Fitting a nanobody to a Sphingomonas DUF1036 protein

How can one binder cover a surface that is oily in one place and charged in the next? The site on this DUF1036 domain-containing protein from Sphingomonas mixes exposed aliphatic and aromatic side chains with acids and bases, spread over helices, strands and loops. Burying the nonpolar parts pays, but any polar group stripped of its water needs a new partner.

The target sequence is: MRRVLTLAALSALGACNNSQPQQSQQPAIKVRSEEQKQLHQLDAFNLAIGLKHAIYDAGYTCKRITDAGFVGTWKNNEMWMAHCVYEKAPAVDWAIFAGPDGSAQVRNCKDITPESGLPACKIAQRPKGSFTDFK

The starting binder, a nanobody, is: QVQLVESGGGLVQAGDSLRLSCAASGLMSRLPYVGWFRQAPGREREFVASIRSNGKKNYGTDSVKGRFAISRDNAKNTMYLQMNSLKPEDTAVYYCAATKSDSAFAVYDYWGQGTQVTVSS

Co-folded model of the target and the binder:
């Protein structure tokens, strides 16, 4: 039946290519990358430097980090939090998502709602040492 | 790798100016972040200023931003910190630092030995 070649091709195209989310969702790295691992090895002083750079690269400011640490994982990203104090503005808690490639996405913790599915902005692990303290 | 050498420190009076220099052993233009830190006696090392390869600057506090100016001269492989209206509170060892990483989480990989700045009242 010529109907099988014609109709099957149309149905097969629709069924086979109805959505290719798997190619757009290539398997994420399930193992912590070297870039992500580096952050876990930093003391408080150096972690604050790295997180501050990420905040600035995202277009925000952070004058002094007085508290920071690892929050948890979300997909193949690792979530960090930094408490930033400013001389003339209220303090801000920043959520910093470290990708396995060394990329960063930054959000204000006040914008992370329970509905987001993201981890709450609560530090689970702090680095060794003290953060820089300057008045 | 990259070696950093500070110069220009010294003993000055309150209200004076100093310019610190940081010479790099490689091409300054290939360093995504270069910056100054300081450590006062009995205090932890603190961030003073940084400058990106694209010229964007950051300062640690508003009092530093109003008095200090960071710059880089890629042709001379040198970074500068112009310090004006110096106060006794600015007394510290000043360190230059640089990173070769363009990761968003770049930490400073290279540090100079430091130069002493002493501001007497």
């Amino acid at each position: 039946m010529r109907r099988v070649l014609t109709l099957a091709a149309l149905s097969a195209l629709g069924a086979c290519n109805n959505s290719q989310p798997q190619q757009s969702q290539q398997p994420a790295i399930k193992v912590r990358s070297e870039e992500q691992k580096q952050l876990h090895q930093l003391d408080a002083f150096n972690l604050a430097i790295g997180l501050k750079h990420a905040i600035y690269d995202a277009g925000y400011t952070c004058k002094r980090i007085t508290d920071a640490g690892f929050v948890g994982t979300w997909k193949n990203n690792e979530m960090w939090m930094a408490h930033c104090v400013y001389e003339k503005a209220p303090a801000v808690d920043w959520a910093i998502f470290a990708g396995p490639d060394g990329s960063a996405q930054v959000r204000n913790c006040k914008d992370i709602t329970p509905e987001s599915g993201l981890p709450a902005c609560k530090i689970a692990q702090r680095p060794k040492g003290s953060f820089t303290d300057f008045k | 790798q990259v070696q950093l050498v500070e110069s220009g420190g010294g003993l000055v009076q309150a209200g004076d100016s100093l310019r610190l220099s940081c010479a790099a052993s490689g091409l300054m233009s290939r360093l995504p972040y270069v910056g100054w830190f300081r450590q006062a006696p009995g205090r932890e090392r603190e961030f003073v200023a940084s400058i990106r390869s694209n010229g964007k600057k950051n300062y640690g506090t508003d009092s530093v931003k109003g008095r200090f100016a960071i710059s880089r001269d890629n042709a001379k492989n040198t970074m500068y910190l112009q310090m004006n209206s110096l106060k006794p509170e600015d007394t510290a060892v000043y360190y230059c630092a640089a990173t070769k990483s363009d990761s968003a989480f770049a930490v400073y990989d290279y540090w100079g030995q430091g130069t002493q700045v002493t501001v007497s009242s």

All structures and binding effects here are computed rather than measured, and they may be mistaken. Residues are numbered sequentially along each chain, not by an antibody scheme. Every edit is to the binder, and each trial is built on and compared with the template, meaning the best design so far.

At the start, the binder's CDR3 loop lies against the target's nonpolar residues, its CDR1 and CDR2 meet the target's His53, Tyr56 and Asp57, and its framework reaches the target's Phe45 and Ile49.

What consequence would you predict for target engagement from Tyr108Lys, in CDR3? Probably weaker engagement. In the template the tyrosine rests against the target's Ile49, whereas with lysine the model cannot place the binder reliably. A broad ring can shield a branched hydrocarbon from water, and a flexible chain with a charged tip is presumably a poorer cover. The template keeps Tyr108.

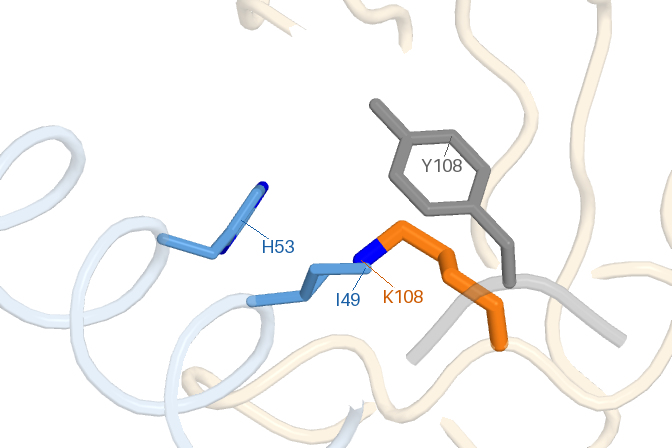
Tyr108Lys beside the target's Ile49 and His53, with the old side chain in gray, the new one in orange and target residues in blue. Here and below, any dashes link polar atoms that lie close in one sampled model; the discussion ignores those that don't recur across predictions.

How do Asn58Lys in CDR2 and Ser103Glu in CDR3 together alter the way the binder recognises the target? Predicted recognition worsens sharply. The binder's Asn58 touches and hydrogen-bonds to the target's Tyr56, and its Ser103 hydrogen-bonds to the backbone of the target's Gly102. The variant has no dependable bound arrangement. Lysine may be repelled by the target's nearby Lys52 and Lys63, or glutamate may fit badly beside the target's backbone, but the effects cannot be separated. Both edits are dropped.

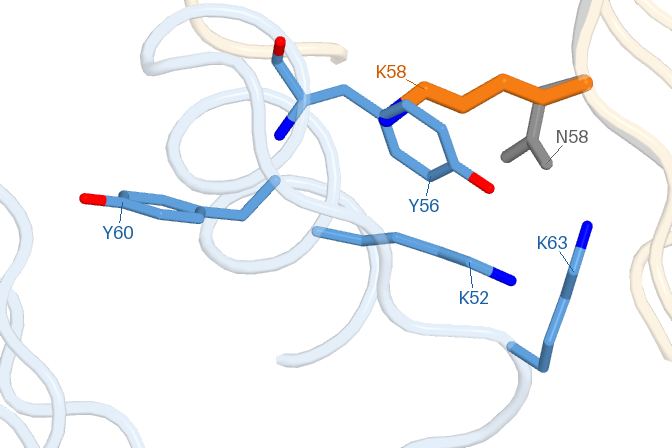
Asn58Lys, with the variant laid onto the earlier design's pose, near the target's Lys52, Tyr56, Tyr60 and Lys63.

How would Phe105His with Ala106Gln, both in CDR3, change the interaction with the target? It would weaken it greatly, according to the prediction. The binder's Phe105 occupies a pocket lined by the target's Leu39, Leu51, Ala54, Ile96, Ala98, Gly102 and Ala104, while its Ala106 only grazes the target's Ile49, Gly50 and His53. After the edits, the binder's placement becomes uncertain. Histidine would bring polar nitrogens into an oily cavity, and glutamine needs more room than alanine. Either could account for the loss, and neither is kept.

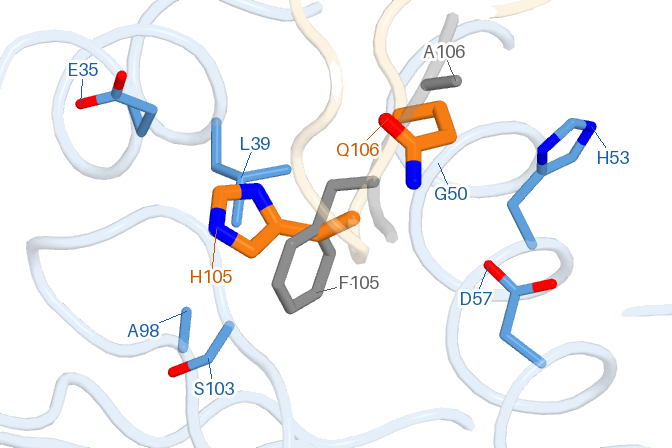
Phe105His and Ala106Gln among target residues including Leu39, Gly50, His53, Asp57 and Ala98.

Give a verdict on Asn58Asp in CDR2 with Lys100Ser in CDR3: tighter, looser, or the same binding? Much tighter, as modelled. Aspartate still touches the target's Tyr56 and trades asparagine's hydrogen bond for a salt bridge to the target's Lys52. Binder position 100 makes no steady contact as either lysine or serine. In the framework, the binder's Glu44 gains the target's Thr132 and its Arg45 gains the target's Phe134, while its Phe37 loses the target's Phe45 and Ile49. An acid beside target lysines is an attractive explanation, though removing Lys100 also changes the binder's charge and may contribute. Both edits enter the template.

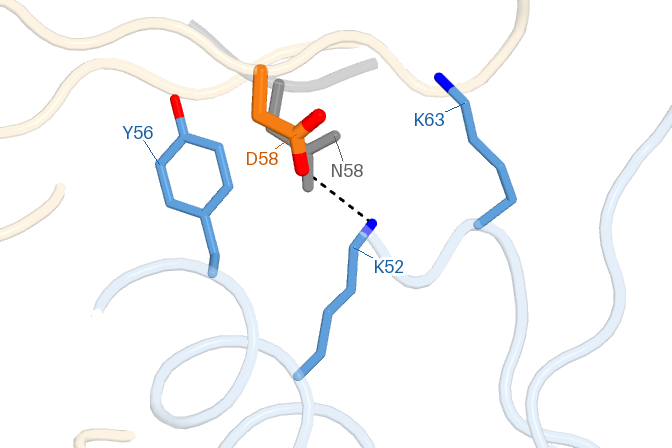
Asn58Asp with the target's Lys52, Tyr56 and Lys63.

Which direction does binding move with Tyr33Leu, in CDR1? Steeply downward, in the prediction. Tyrosine lies against the target's His53 and hydrogen-bonds to its Asp57, and leucine retains only the histidine contact. Elsewhere the binder's Asp62 loses a backbone hydrogen bond to the target's Glu87, while its Phe37 regains the target's Ile49 and its Ala104 bonds to the backbone of the target's Gly102. With gains and losses so mixed, the contacts do not establish why the drop is large. The template is unchanged.

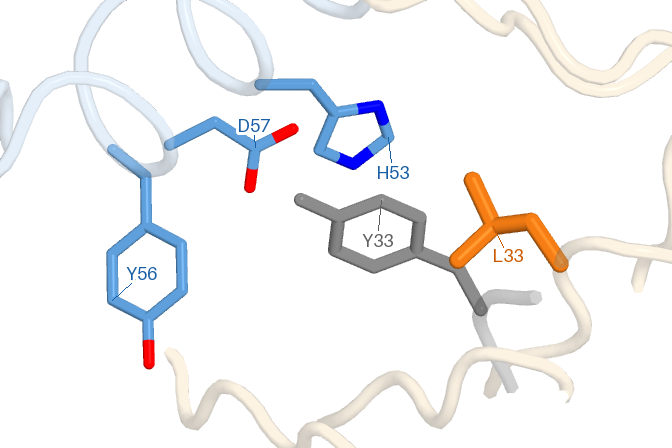
Tyr33Leu near the target's His53, Tyr56 and Asp57.

Does Tyr33Pro weaken the interaction between the binder and the target? Yes, it is predicted to weaken it severely. Tyrosine's contacts with the target's His53 and Asp57 give way to a complex the model cannot settle. Proline has little reach, lacks a backbone NH and restricts the chain's angles, so it may distort this end of CDR1. The edit is discarded.

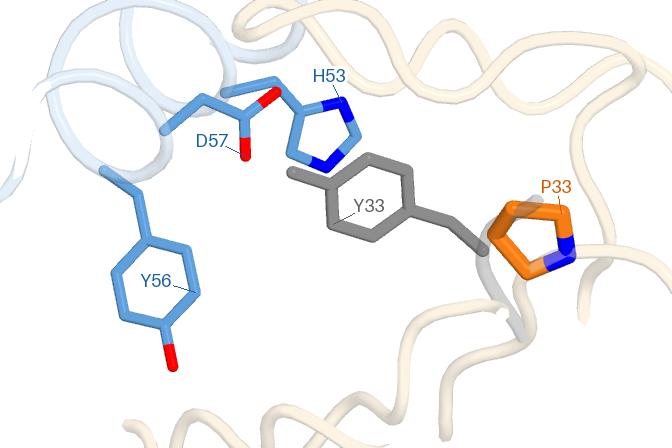
Tyr33Pro, with the variant laid onto the earlier design's pose, near the target's His53, Tyr56 and Asp57.

Predict the consequence of Phe105Met with Val107Tyr, both in CDR3, for target engagement. Probably weaker engagement. Methionine reaches much of the same pocket as phenylalanine, adding the target's Gly102 but losing its Leu51 and Ala54. Tyrosine meets the target's Leu42 and Asn46, just as valine does. Farther away, the binder's Glu44 lets go of the target's Thr132, and its Phe37 recovers the target's Phe45 and Ile49. A flexible chain may fill the pocket less well than a flat ring, although the added bulk at 107 could also be responsible. Neither edit is carried forward.

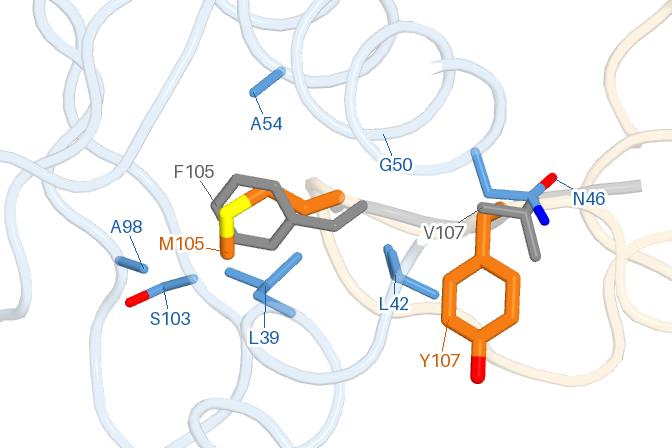
Phe105Met and Val107Tyr among target residues including Leu39, Leu42, Asn46, Ala54 and Ala98.

How does Ala106Phe, in CDR3, alter the binder's recognition of the target? Recognition is expected to worsen greatly. Both residues hydrogen-bond through their backbone to the target's His53, and the phenyl ring adds a contact with that histidine, while the binder's Glu44 loses its hydrogen bond to the target's Thr132. An extra contact is evidently no guarantee of a better prediction. One inference is that there is little spare room here, which would also fit the earlier variant carrying glutamine. Alanine stays.

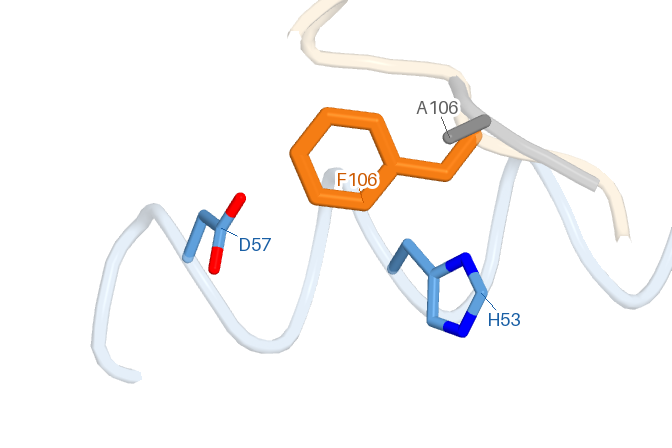
Ala106Phe beside the target's His53 and Asp57.

How would Tyr59Trp, in CDR2, change the interaction with the target? It would strengthen it, by this prediction. Either residue forms a backbone hydrogen bond to the target's Lys63, and the indole makes no new target contact. The visible gain lies elsewhere, where the binder's Phe37 returns to the target's Phe45. The larger ring might help seat the binder indirectly, but the local contacts do not explain the improvement. Trp59 joins the template.

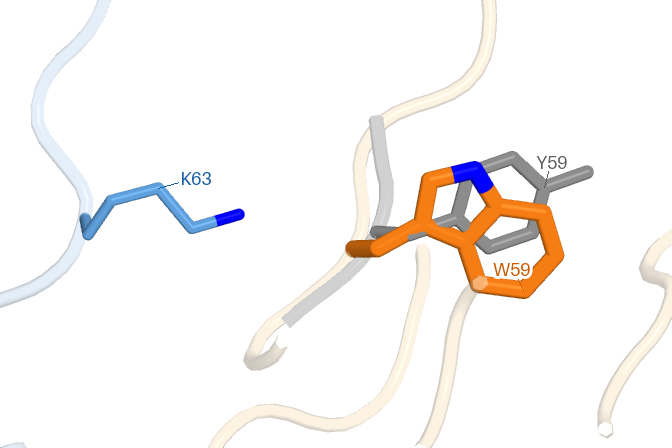
Tyr59Trp beside the target's Lys63.

What is the verdict on Phe105Leu, in CDR3: tighter, looser, or the same? Far looser, as computed. Leucine keeps the target's Leu39, Leu51, Ala54, Ala98 and Ala104 but no longer reaches its Gly50 or Ile96. The binder also shifts, with its Lys56 leaving the target's Tyr56 and its Asp62 losing the backbone bond to the target's Glu87. Because this edit stands alone, it suggests that being hydrophobic is not enough, and that the pocket favors phenylalanine's size and shape. The histidine and methionine variants are consistent with that reading. Phe105 remains.

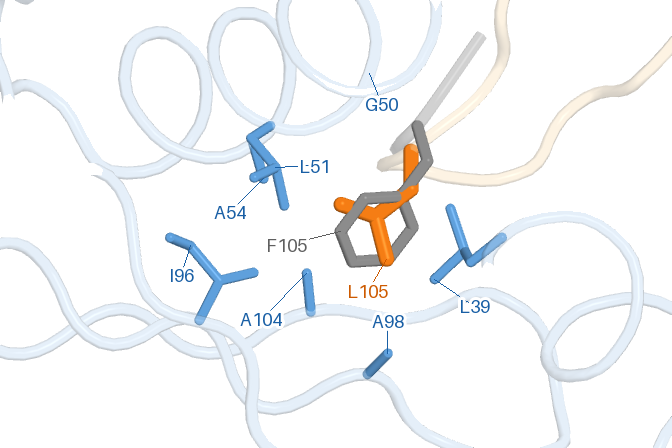
Phe105Leu amid the target's Leu39, Gly50, Leu51, Ala54, Ile96, Ala98 and Ala104.

Which way does binding move with Ala104Gln and Tyr108Ser, both in CDR3? A long way downward, the model predicts. In the template, the binder's Ala104 makes a backbone-to-backbone hydrogen bond with the target's Ala54, and its Tyr108 covers the target's Ile49 and His53. No trustworthy complex emerges for the variant. Glutamine could crowd a close backbone approach, and serine is too short to replace a ring, but their shares of the loss are unknown. Both are set aside.

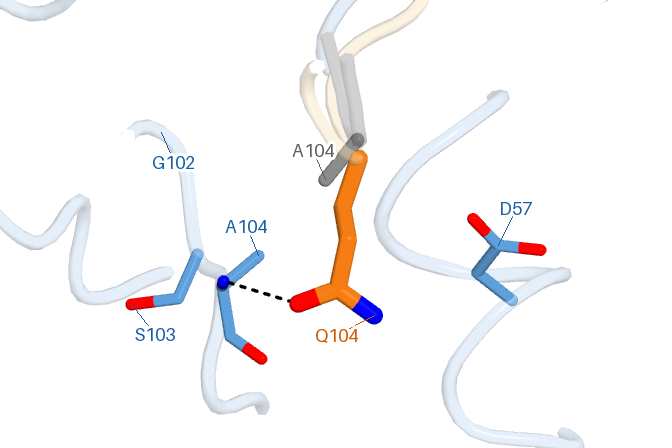
Ala104Gln near the target's Asp57, Gly102, Ser103 and Ala104.

Does Ser103Pro, in CDR3, weaken the interaction? Yes, the modelled interaction is much weaker. The binder's serine now only brushes the target's Gly102, yet proline leaves the binder without a well-defined position. So faint a contact hardly explains the result. More plausibly, proline reshapes the stretch of loop that presents the binder's Ala104 and Phe105. Serine is retained.

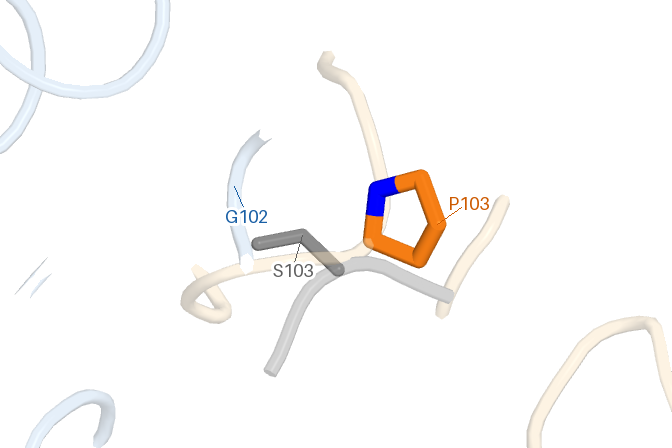
Ser103Pro next to the target's Gly102.

What would you predict for target engagement with Tyr33Ile, in CDR1? Probably stronger engagement. Isoleucine keeps the contact with the target's His53 and gives up the hydrogen bond to its Asp57. Leucine does the same with the opposite outcome, so that bond appears dispensable and the contacts do not distinguish the two isomers. Isoleucine branches closer to the backbone, which may suit the local shape, though the template has also acquired Trp59 since the leucine trial. Ile33 is carried forward.

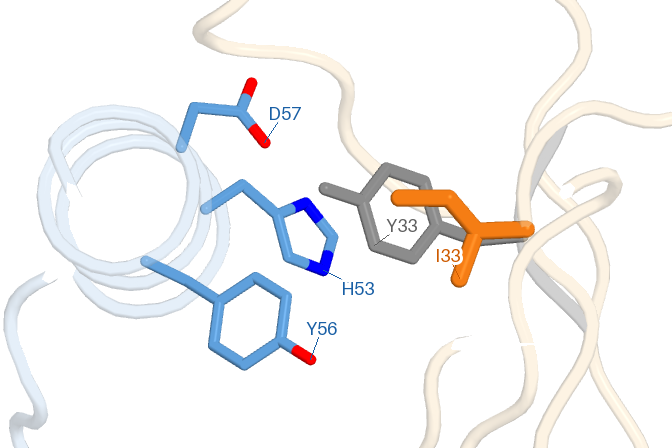
Tyr33Ile near the target's His53, Tyr56 and Asp57.

How do Asp58Phe in CDR2 and Val107Thr in CDR3 alter recognition of the target? In the prediction, recognition becomes much worse. The binder's Asp58, whose salt bridge in this template goes to the target's Lys63, gives way to a ring that touches the target's Tyr56 and Asp57 but cannot pair with a charge. Threonine holds the target's Leu42 and Asn46 but loses valine's contact with Ile49. CDR2's backbone bonds also rearrange, with the binder's Trp59 moving from the target's Lys63 to its Tyr56. Lost charge pairing and a more polar residue at 107 are both plausible causes. The template takes neither edit.

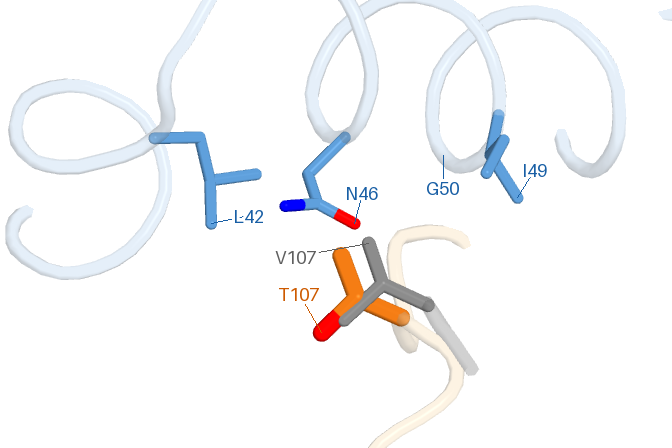
Val107Thr with the target's Leu42, Asn46, Ile49 and Gly50.

How would Asp58Asn in CDR2 with Val107Ile in CDR3 change the interaction? It would be expected to weaken it greatly. Asparagine hydrogen-bonds to the target's Asp57, replacing aspartate's contacts with Tyr56 and Lys63. Isoleucine touches the target's Gln38 and Leu42, leaving Asn46 and Ile49. The binder's Ile33 also loses the target's His53, and new contacts elsewhere apparently fail to compensate. The result fits a preference for an acid at 58, but the larger residue at 107 could itself be displacing the loop. Both edits are rejected.

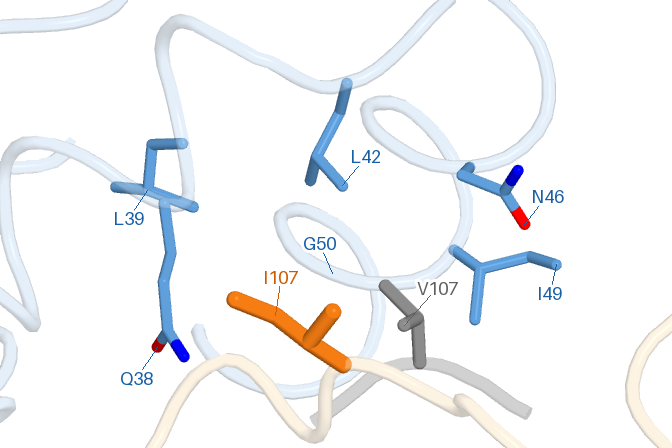
Val107Ile among target residues including Gln38, Leu42, Asn46 and Ile49.

Give a verdict on Thr99Arg, in CDR3: tighter, looser, or the same binding? Much looser, by prediction. Threonine makes only glancing contact with the target's His53, and with arginine the model finds no convincing way to seat the binder. A long, charged side chain at the base of CDR3 may crowd that histidine or disturb the loop. Thr99 is kept.

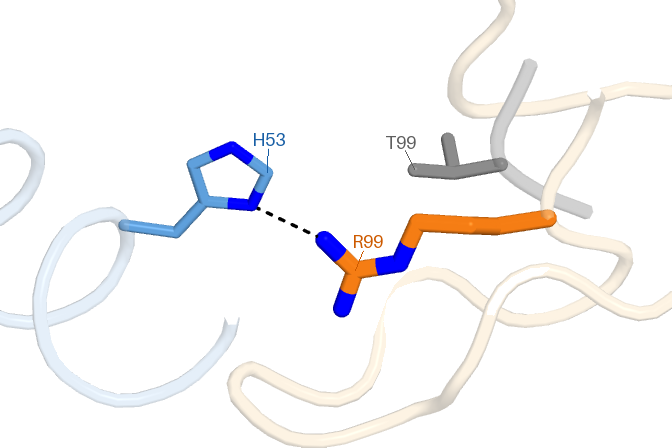
Thr99Arg near the target's His53.

The best design overall carries Tyr33Ile, Asn58Asp, Tyr59Trp and Lys100Ser. It is predicted to bind far better than the starting nanobody, and its interface is modelled with confidence.

Its sequence is: QVQLVESGGGLVQAGDSLRLSCAASGLMSRLPIVGWFRQAPGREREFVASIRSNGKKDWGTDSVKGRFAISRDNAKNTMYLQMNSLKPEDTAVYYCAATSSDSAFAVYDYWGQGTQVTVSS

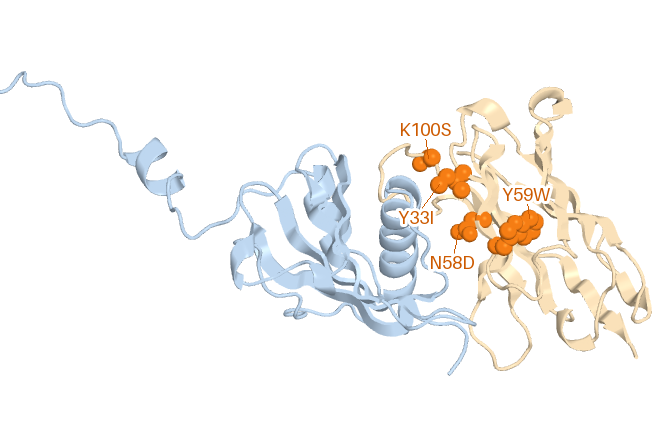
The whole final complex, with the target in pale blue, the binder in pale orange and side chains that differ from the start as orange spheres.

What, then, does this target want from a binder? The predictions favor a CDR3 that puts phenylalanine at 105 into the pocket around the target's Leu39, Leu51 and Ile96, with small residues at 103, 104 and 106 and backbone bonds to the target's Ala54 and His53. They favor Val107 against the target's Leu42, Asn46 and Ile49, and an aromatic Tyr108 over its Ile49 and His53. The preferences at 104 and 107 rest on paired edits and are less certain.

Outside that loop, the predictions favor Ile33 against the target's His53, Trp59, and an acid at 58 near the target's lysines, this last adopted together with Ser100. The binder's Arg52 pairs with the target's Asp57, and its framework Phe37, Arg45 and Trp111 cover the target's Phe45, although none of these is varied. The predictions argue against proline at 33 or 103, leucine at 33 or 105, a bulky ring at 106, and a long basic side chain at 99 or 108.